The target is a bacterial DUF1653 domain-containing protein.

Target sequence: MEWISFFGPRRPINGQKVYYFGEAIGVWRGRYEIHHEDLVCEHILICEENPGIVDRMDAPWWQPYEGQPKPQRPETDYPKDYPNS

Starting antibody Fv, numbered sequentially along each chain: VH: DVQLQESGPSLVKPSQTLSLTCSVTGDSVSNSMWSWIRKFPGNRLEYMGYVNYEGDTLYNPSLKSRISITRDTSKNQYYLDLNSVTTEDTATYYCANLRRDYWGQGTLVTVSA VL: DIVLTQSPATLSVTPGNSVSLSCRASQSIESALHWYQQKSHESPRLLIKYATERLSGIPSRFSGSGSGTDFTLSINSVETEDFGMYFCQQAYIRSFTFGGGTKLEIK

The predicted pose of the binder on its target:
Amino acid sequence: MEWISFFGPRRPINGQKVYYFGEAIGVWRGRYEIHHEDLVCEHILICEENPGIVDRMDAPWWQPYEGQPKPQRPETDYPKDYPNS
Amino acid sequence: DVQLQESGPSLVKPSQTLSLTCSVTGDSVSNSMWSWIRKFPGNRLEYMGYVNYEGDTLYNPSLKSRISITRDTSKNQYYLDLNSVTTEDTATYYCANLRRDYWGQGTLVTVSA
Amino acid sequence: DIVLTQSPATLSVTPGNSVSLSCRASQSIESALHWYQQKSHESPRLLIKYATERLSGIPSRFSGSGSGTDFTLSINSVETEDFGMYFCQQAYIRSFTFGGGTKLEIK
Repeated sequence: MEWISFFGPRRPINGQKVYYFGEAIGVWRGRYEIHHEDLVCEHILICEENPGIVDRMDAPWWQPYEGQPKPQRPETDYPKDYPNS
Repeated sequence: DVQLQESGPSLVKPSQTLSLTCSVTGDSVSNSMWSWIRKFPGNRLEYMGYVNYEGDTLYNPSLKSRISITRDTSKNQYYLDLNSVTTEDTATYYCANLRRDYWGQGTLVTVSA
Repeated sequence: DIVLTQSPATLSVTPGNSVSLSCRASQSIESALHWYQQKSHESPRLLIKYATERLSGIPSRFSGSGSGTDFTLSINSVETEDFGMYFCQQAYIRSFTFGGGTKLEIK
């Protein structure tokens, strides 16, 4: 399965189980959640194996979890459409 | 009570830099996220960008080569600099905190020779 | 970025009638859409947050519906104080965007 940018048009739905990758954290399996913090949404990933939470800015790659084994990391640390800041 | 107040020139010449200040009272610019929004004469709103509690910025891609948003936590102010303005930059400029629903009253900036 | 398309651009209505304003997103934003009213020479006023949640102090004639990509602001029995601009704003991603606006005017 191909890695998908969190910042492109195809995005997981709230509560979806995913594999995700960030340069500092590696590949993990967890649940994508959207939390309303006042008038702004936070896009977070909740690790299945550990009580770890990361923002999608720190895990910019994802793919749907459909029962497949843990994939190899994406070829690049960051997608081309990663926000400039 | 939180208040945001824009200040700066109302007239800027083309090719100059438009510089505005937002003074914040009742909250700290070192918290949350602080934005600039503008309204064109045709009533279209454009989100320009923000500076957040860590000093990180995010800019509208259409403005990215010309915009800078900075802050001064000791004065509790944040700033807009828009370089190389044209008459198309004529607008009412608002400072705002969209996370908390705080808005300034707006300031009209006219870009004219 | 997420584009919001509001329609119609102008909506003429006789006070007492009801109207619906449309906002469509270029991709799903789930429920992360806010509705603002802006009258001449005023700052935007938040009416509805997260598609359906009316703010305290907003008259009950205002209501919001929709999710995903299609959103509606309804005003039952429009009053003269309701005329002005209406904007939708997506709060789904931090590169926030506003719709082009709908002008509500007296017929």

All structures and binding outcomes described here are computed predictions, not measurements.

The first variant carries light Phe96→Tyr in CDR-L3, where the phenylalanine rests against target Val40. The substitution is computed to be about neutral, and the starting design remains the running best. Tyrosine keeps the Val40 contact, which suggests that the ring does the work and the added hydroxyl is simply tolerated.

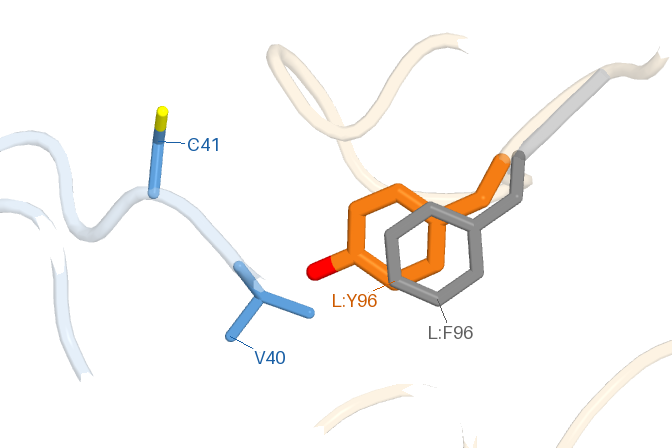
Light Phe96→Tyr beside target Val40 and Cys41, with the old side chain in gray, the new one in orange and target residues in blue. Only one of the repeated predictions is pictured each time, with dashes for its possible hydrogen bonds; some don't hold up in repeat predictions, and the text doesn't count them.

The next variant combines heavy Met33→Ile, Leu98→Arg and Arg99→Glu with light Phe96→Gly. Met33 and Leu98 only graze target Val40 and Leu39, respectively, while Phe96 lies against Val40. Arg99, in CDR-H3, forms a salt bridge with target Glu42, hydrogen-bonds to the backbone at Glu37 and Leu39, and contacts Asp38 and Val40. The set is computed to be strongly unfavorable, and no reliable complex emerges. Reversing a charge beside an acidic stretch is a plausible cause, although the substitutions cannot be separated.

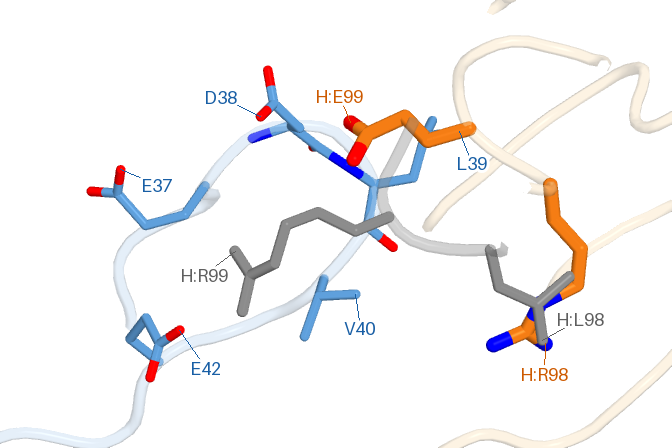
Heavy Arg99→Glu and Leu98→Arg, overlaid on the earlier pose, with target residues Glu37 to Val40 and Glu42.

Light Tyr50→Lys replaces a CDR-L2 residue that lies against target His36, Asp38 and Leu39 and hydrogen-bonds to the backbone at Asp38 and Val40. Predicted binding is essentially unchanged, and the substitution is not kept. Lysine only brushes target residues 36 to 38, and the pose shifts: heavy Arg99 loses its bonds to the target backbone, while light Glu30 gains a hydrogen bond to His36 and light Lys49 reaches Asp38. These new contacts, and a positive charge near acidic residues, may offset the loss of the ring.

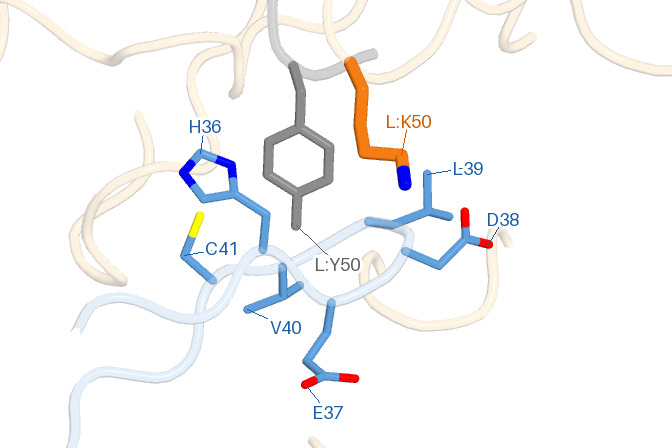
Light Tyr50→Lys with target residues His36 to Cys41.

Heavy Met33→Leu and Arg99→Phe are tested with light Ala91→Ser and Ile93→Gly. Met33 is marginal and Arg99 engages the acidic stretch. In CDR-L3, Ala91 forms a backbone-to-backbone hydrogen bond with target Cys41, and Ile93 lightly touches target Arg11, His43 and Arg56. The computed effect is highly unfavorable, with no dependable binding pose. Phenylalanine cannot form the arginine's salt bridge and glycine may loosen the loop, but neither is isolated as the cause.

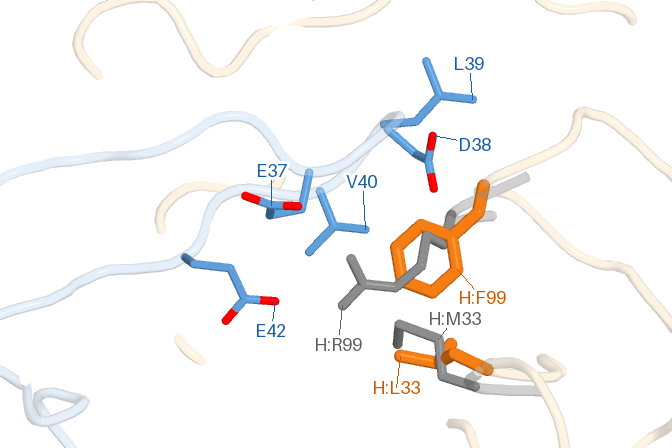
Heavy Arg99→Phe and Met33→Leu, overlaid on the earlier pose, with target residues Glu37 to Val40 and Glu42.

Another variant carries light Tyr50→Phe, Ala91→Val, Ile93→Val and Phe96→Asn. Of the original residues, Tyr50, Ala91 and Phe96 line the target segment from His36 to Cys41, and Ile93 makes only glancing contacts. This combination is computed to be unfavorable. Phe50 still meets His36 and Leu39 but lacks the tyrosine's hydrogen bonds, Val91 loses the backbone bond to Cys41, Asn96 has no persistent partner, and Val93 remains marginal. New salt bridges from heavy Arg99 to target Asp38 and from light Arg94 to target Asp55 apparently do not cover these losses.

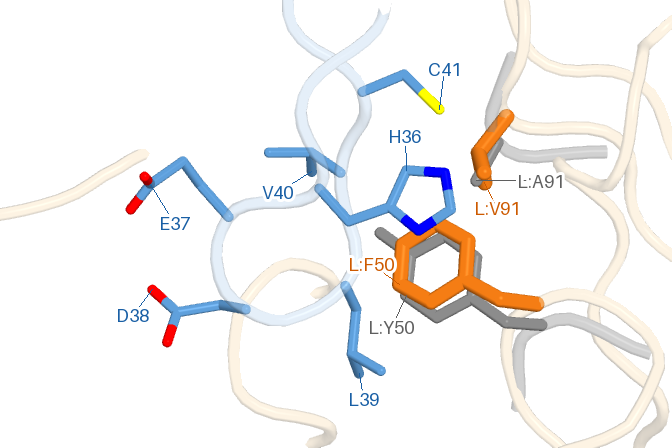
Light Tyr50→Phe and Ala91→Val with target residues His36 to Cys41.

Light Lys49→Leu, Tyr50→His, Ile93→Asp and Arg94→Lys are introduced together. The framework residue Lys49 joins Tyr50 against target Leu39, Ile93 sits loosely by Arg11, His43 and Arg56, and Arg94 forms a salt bridge with target Glu42. The result is computed to be very unfavorable, and the complex cannot be modelled with confidence. The variant alters the surroundings of Leu39 and loses net positive charge near an acidic surface, either of which could contribute.

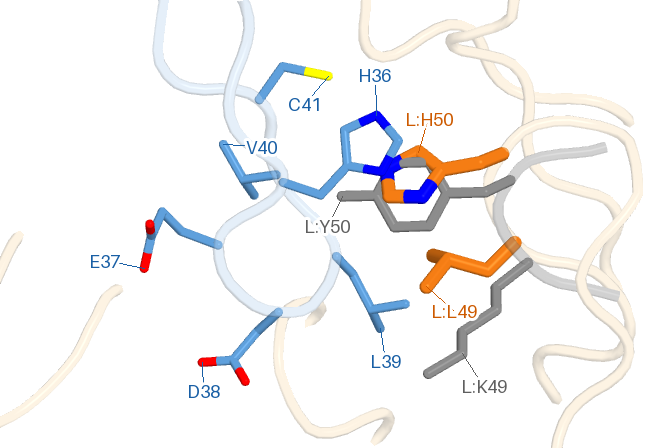
Light Tyr50→His and Lys49→Leu, overlaid on the earlier pose, with target residues His36 to Cys41.

Heavy Glu54→Lys reverses the charge of a CDR-H2 residue that has no lasting contact with the target. The substitution is computed to be favorable, and this variant becomes the running best. The lysine has no lasting contact either, so direct interactions do not explain the gain. One possibility is a better long-range electrostatic match to the largely acidic binding site.

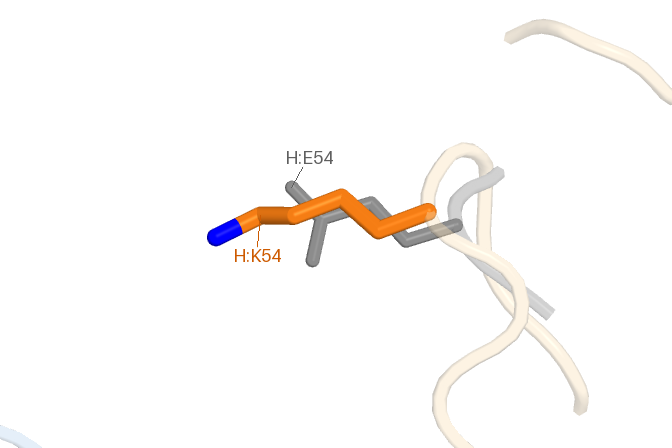
Heavy Glu54→Lys, with no target residue close enough to be drawn.

With heavy Lys54 in place, light Phe96→Arg exchanges the ring that sits against target Val40 for a charged side chain. The change is computed to be strongly unfavorable. Arginine hydrogen-bonds to the backbone of target Leu39, but the Val40 contact disappears, as does the bond between light Ala91 and target Cys41. Since tyrosine is tolerated here, the position appears to suit an aromatic ring, and added positive charge does not help everywhere.

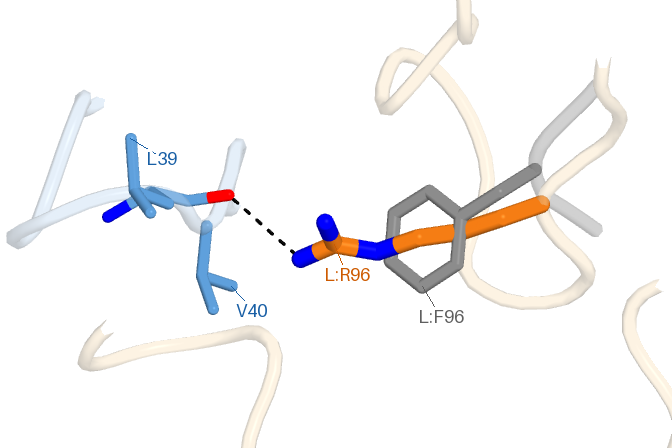
Light Phe96→Arg with target Leu39 and Val40.

Heavy Met33→Val and Thr57→Asn are paired with light His34→Tyr and Tyr92→Asn. Met33 and Thr57 make slight contact with target Val40 and Asn84, respectively. His34 touches target Leu39 and hydrogen-bonds to its backbone, while Tyr92 lies against target Ile34 and His43 and forms a backbone hydrogen bond with the latter. Together the substitutions are computed to be highly unfavorable, leaving no trustworthy pose. Crowding at Leu39 and loss of the ring over Ile34 are both plausible explanations.

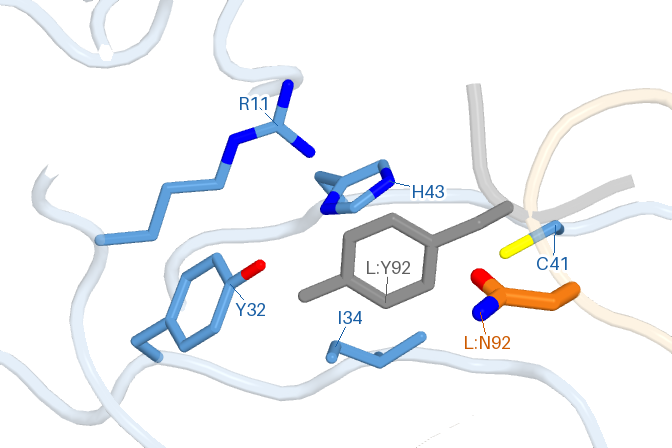
Light Tyr92→Asn with target Arg11, Tyr32, Ile34, Cys41 and His43.

Light Ala91→Glu changes only the small residue whose backbone pairs with target Cys41. On its own it is computed to be strongly unfavorable, and no credible complex is obtained. Glutamate probably brings too much bulk to a close backbone approach, along with a negative charge next to hydrophobic Leu39 and Val40.

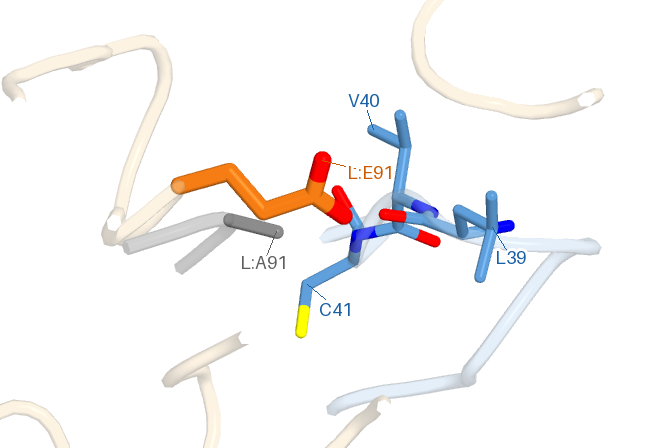
Light Ala91→Glu, overlaid on the earlier pose, with target Leu39, Val40 and Cys41.

A further variant joins heavy Leu58→Gln and Arg99→His to light Tyr92→Lys and Arg94→Leu. Leu58 grazes target Asn84, Arg99 spans the acidic stretch, and Tyr92 covers target Ile34 and His43. In the running best, Arg94 forms salt bridges with target Glu42 and Asp55. The computed outcome is very unfavorable, without a reliable pose. Removing both arginines and an aromatic contact at once could account for this, though their shares are unknown.

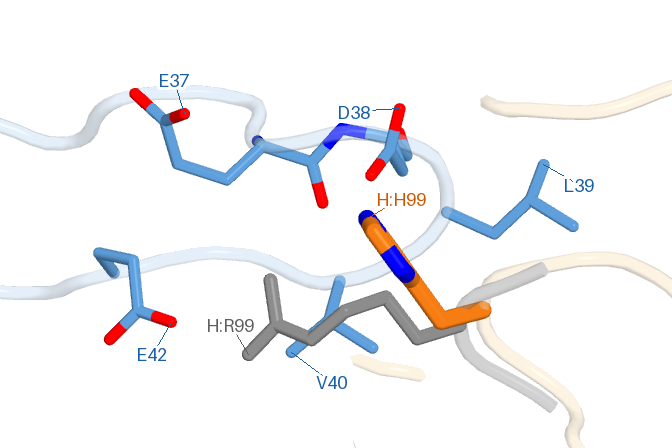
Heavy Arg99→His, overlaid on the earlier pose, with target residues Glu37 to Val40 and Glu42.

Heavy Arg99→Lys is combined with light Gln27→Trp, Ser31→His and Phe96→Ile. Arg99 pairs with target Glu42 and the nearby backbone, Gln27 hydrogen-bonds to target Arg11, Ser31 brushes His36, and Phe96 meets Val40. This set is computed to be strongly unfavorable. Lys99 forms salt bridges with Asp38 and Glu42 but lacks the bond to the Glu37 backbone. Trp27 lies against target Pro9 and Arg11 without the hydrogen bond, His31 has no stable partner, and Ile96 scarcely reaches Val40. Light Tyr50 also loses its bond to the Val40 backbone. Keeping a positive charge at heavy position 99 is thus not enough to rescue this combination.

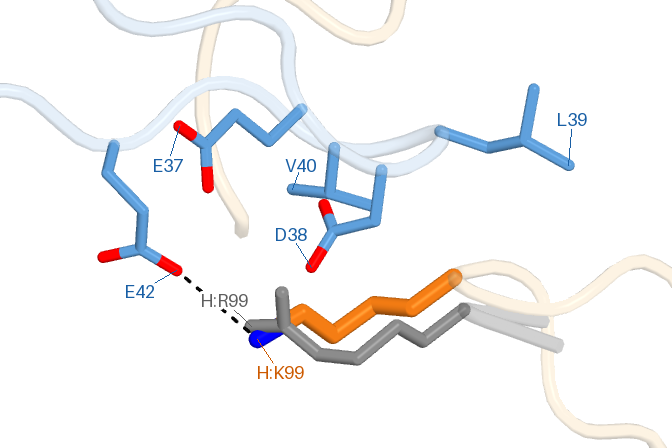
Heavy Arg99→Lys with target residues Glu37 to Val40 and Glu42.

Light Ile93→Lys alters a residue in only slight contact with target Arg11, His43 and Arg56. The substitution is computed to be highly unfavorable, and the variant cannot be placed on the target with confidence. Repulsion from the target arginines is a likely reason, as this corner of the site is basic.

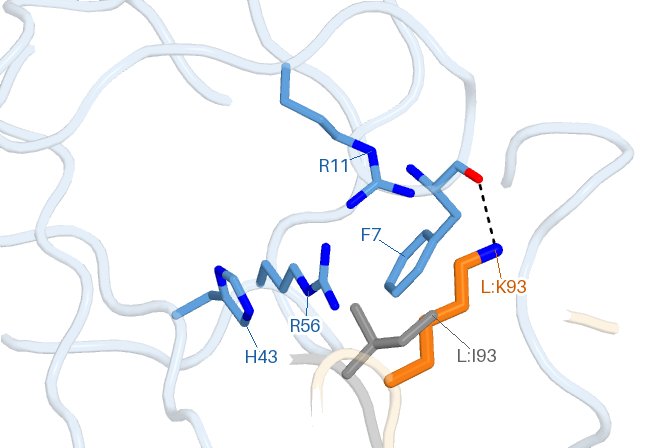
Light Ile93→Lys with target Phe7, Arg11, His43 and Arg56.

Heavy Met33→Tyr is tested alongside light Ser31→Asp, Tyr92→Phe and Ser95→Leu. Met33 and Ser31 graze target Val40 and His36, respectively, Tyr92 lies against Ile34 and His43, and Ser95 has no regular contact. The combination is computed to be favorable, and all four substitutions join heavy Lys54 in the running best. Asp31 hydrogen-bonds to His36, and Phe92 keeps the tyrosine's contacts, including the backbone bond to His43. Tyr33 only brushes Glu42, and Leu95 stays clear of the target.

Elsewhere, heavy Lys54 gains a salt bridge with target Asp58, and heavy Leu58 meets target Pro83. Heavy Arg99 gives up its salt bridge with Glu42 and its bond to the Glu37 backbone, pairing with the Glu37 side chain instead. The new His36 bond and closer CDR-H2 engagement may both help, but no single substitution can be credited.

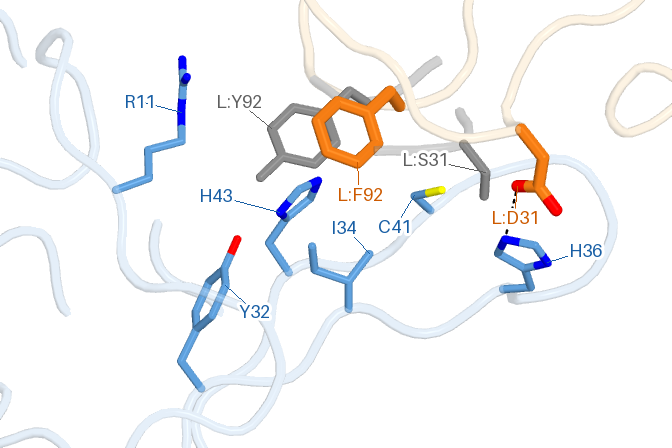
Light Tyr92→Phe and Ser31→Asp with target Arg11, Tyr32, Ile34, His36, Cys41 and His43.

On this background, heavy Thr57→Asp, Tyr59→Phe and Leu98→Ile accompany light Tyr50→Ile. Thr57 has a backbone hydrogen bond with target Asn84, Tyr59 skims Asn84 and Ser85, and Leu98 skims Leu39 and Val40. Tyr50 holds the target segment from His36 to Val40. The variant is computed to be very unfavorable. Asp57 and Phe59 add interactions with Asn84 and Ile98 stays marginal, but Ile50 retains only a faint contact with His36. The losses at position 50 may outweigh the peripheral gains, although the earlier neutral result with lysine shows that tyrosine is not always required.

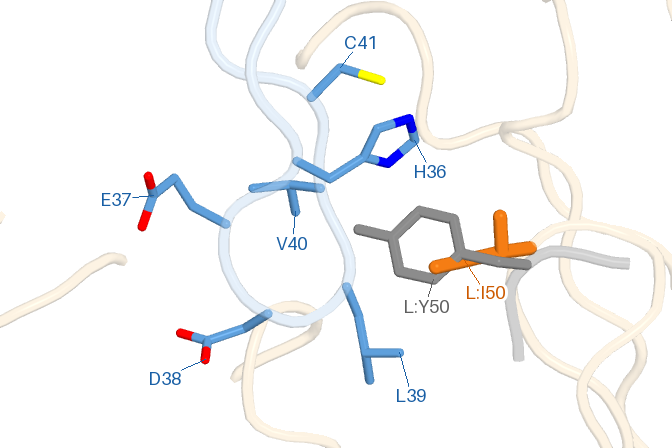
Light Tyr50→Ile with target residues His36 to Cys41.

Heavy Lys54→Arg is combined with light His34→Tyr, Ala91→Pro and Phe92→Leu. Lys54 pairs with target Asp58, while His34, Ala91 and Phe92 form hydrogen bonds involving the backbone with target Leu39, Cys41 and His43, respectively. The computed effect is strongly unfavorable, and no convincing pose remains. Proline could distort the backbone pairing, and tyrosine could crowd Leu39, but neither is tested alone.

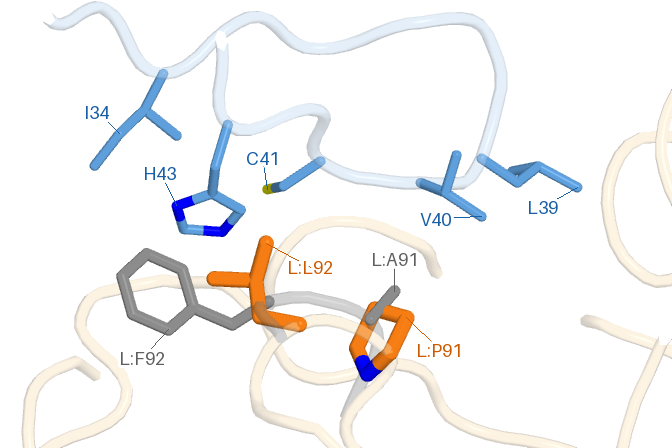
Light Phe92→Leu and Ala91→Pro, overlaid on the earlier pose, with target Ile34, Leu39, Val40, Cys41 and His43.

Light Ile93→Ser shortens a side chain that now rests against target Arg11, His43 and Arg56. It is computed to make little difference and is not carried forward. Serine only grazes Val40 and Arg56, and the salt bridges rearrange: heavy Lys54 loses Asp58, heavy Arg99 moves from Glu37 to Glu42, and light Arg94 gains Asp55. The isoleucine's bulk seems dispensable, consistent with charge being the problem for lysine.

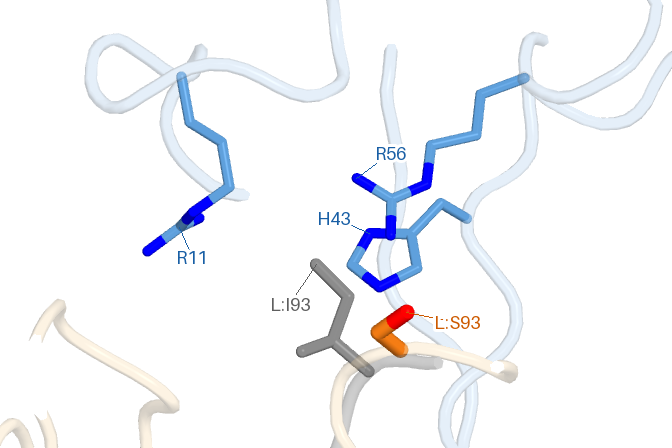
Light Ile93→Ser with target Arg11, His43 and Arg56.

Light Phe92→His puts a smaller, more polar ring in place of the one covering target Ile34 and His43. This is computed to be unfavorable. The backbone hydrogen bond with His43 survives, but the side-chain packing is lost, and neighboring Ile93 no longer rests against target Arg11. The position appears to need a larger, more hydrophobic ring, as phenylalanine and tyrosine provide.

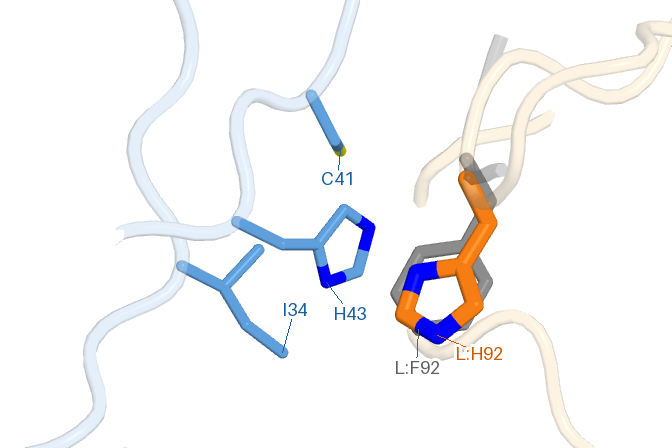
Light Phe92→His with target Ile34, Cys41 and His43.

The best design overall carries heavy Met33→Tyr and Glu54→Lys with light Ser31→Asp, Tyr92→Phe and Ser95→Leu. Its predicted binding is far more favorable than that of the starting design, and its modelled interface is of moderate confidence.

Final sequences: VH: DVQLQESGPSLVKPSQTLSLTCSVTGDSVSNSYWSWIRKFPGNRLEYMGYVNYKGDTLYNPSLKSRISITRDTSKNQYYLDLNSVTTEDTATYYCANLRRDYWGQGTLVTVSA VL: DIVLTQSPATLSVTPGNSVSLSCRASQSIEDALHWYQQKSHESPRLLIKYATERLSGIPSRFSGSGSGTDFTLSINSVETEDFGMYFCQQAFIRLFTFGGGTKLEIK

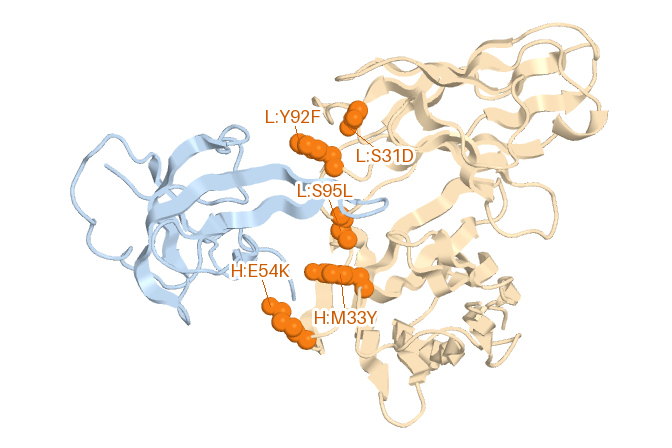
The whole final complex, with the target in pale blue, the binder in pale orange and side chains that differ from the start as orange spheres.

The predictions favor a binder that follows the target from Ile34 to His43, combining backbone hydrogen bonds with hydrophobic packing. Single substitutions support an aromatic ring at light 96 against target Val40, a large hydrophobic ring at light 92 over Ile34 and His43, and retaining the small alanine at light 91 beside Cys41. Light His34, Leu46, Lys49 and Tyr50 surround target Leu39, though lysine can replace Tyr50 with a shift in pose.

Charge is favored where it matches the local surface. Heavy Arg99 and Arg100 face the acidic patch at Glu37 and Asp38, and every variant replacing Arg99 is computed to be strongly unfavorable, although each also carries other substitutions. Lysine is preferred to glutamate at heavy 54, within reach of target Asp58. Light Asp31 offers target His36 a hydrogen-bond partner, but its benefit is not isolated.

The predictions argue against glutamate at light 91, histidine at light 92 and arginine at light 96. They also disfavor lysine at light 93, where an uncharged isoleucine or serine better suits the neighborhood of target Arg11 and Arg56.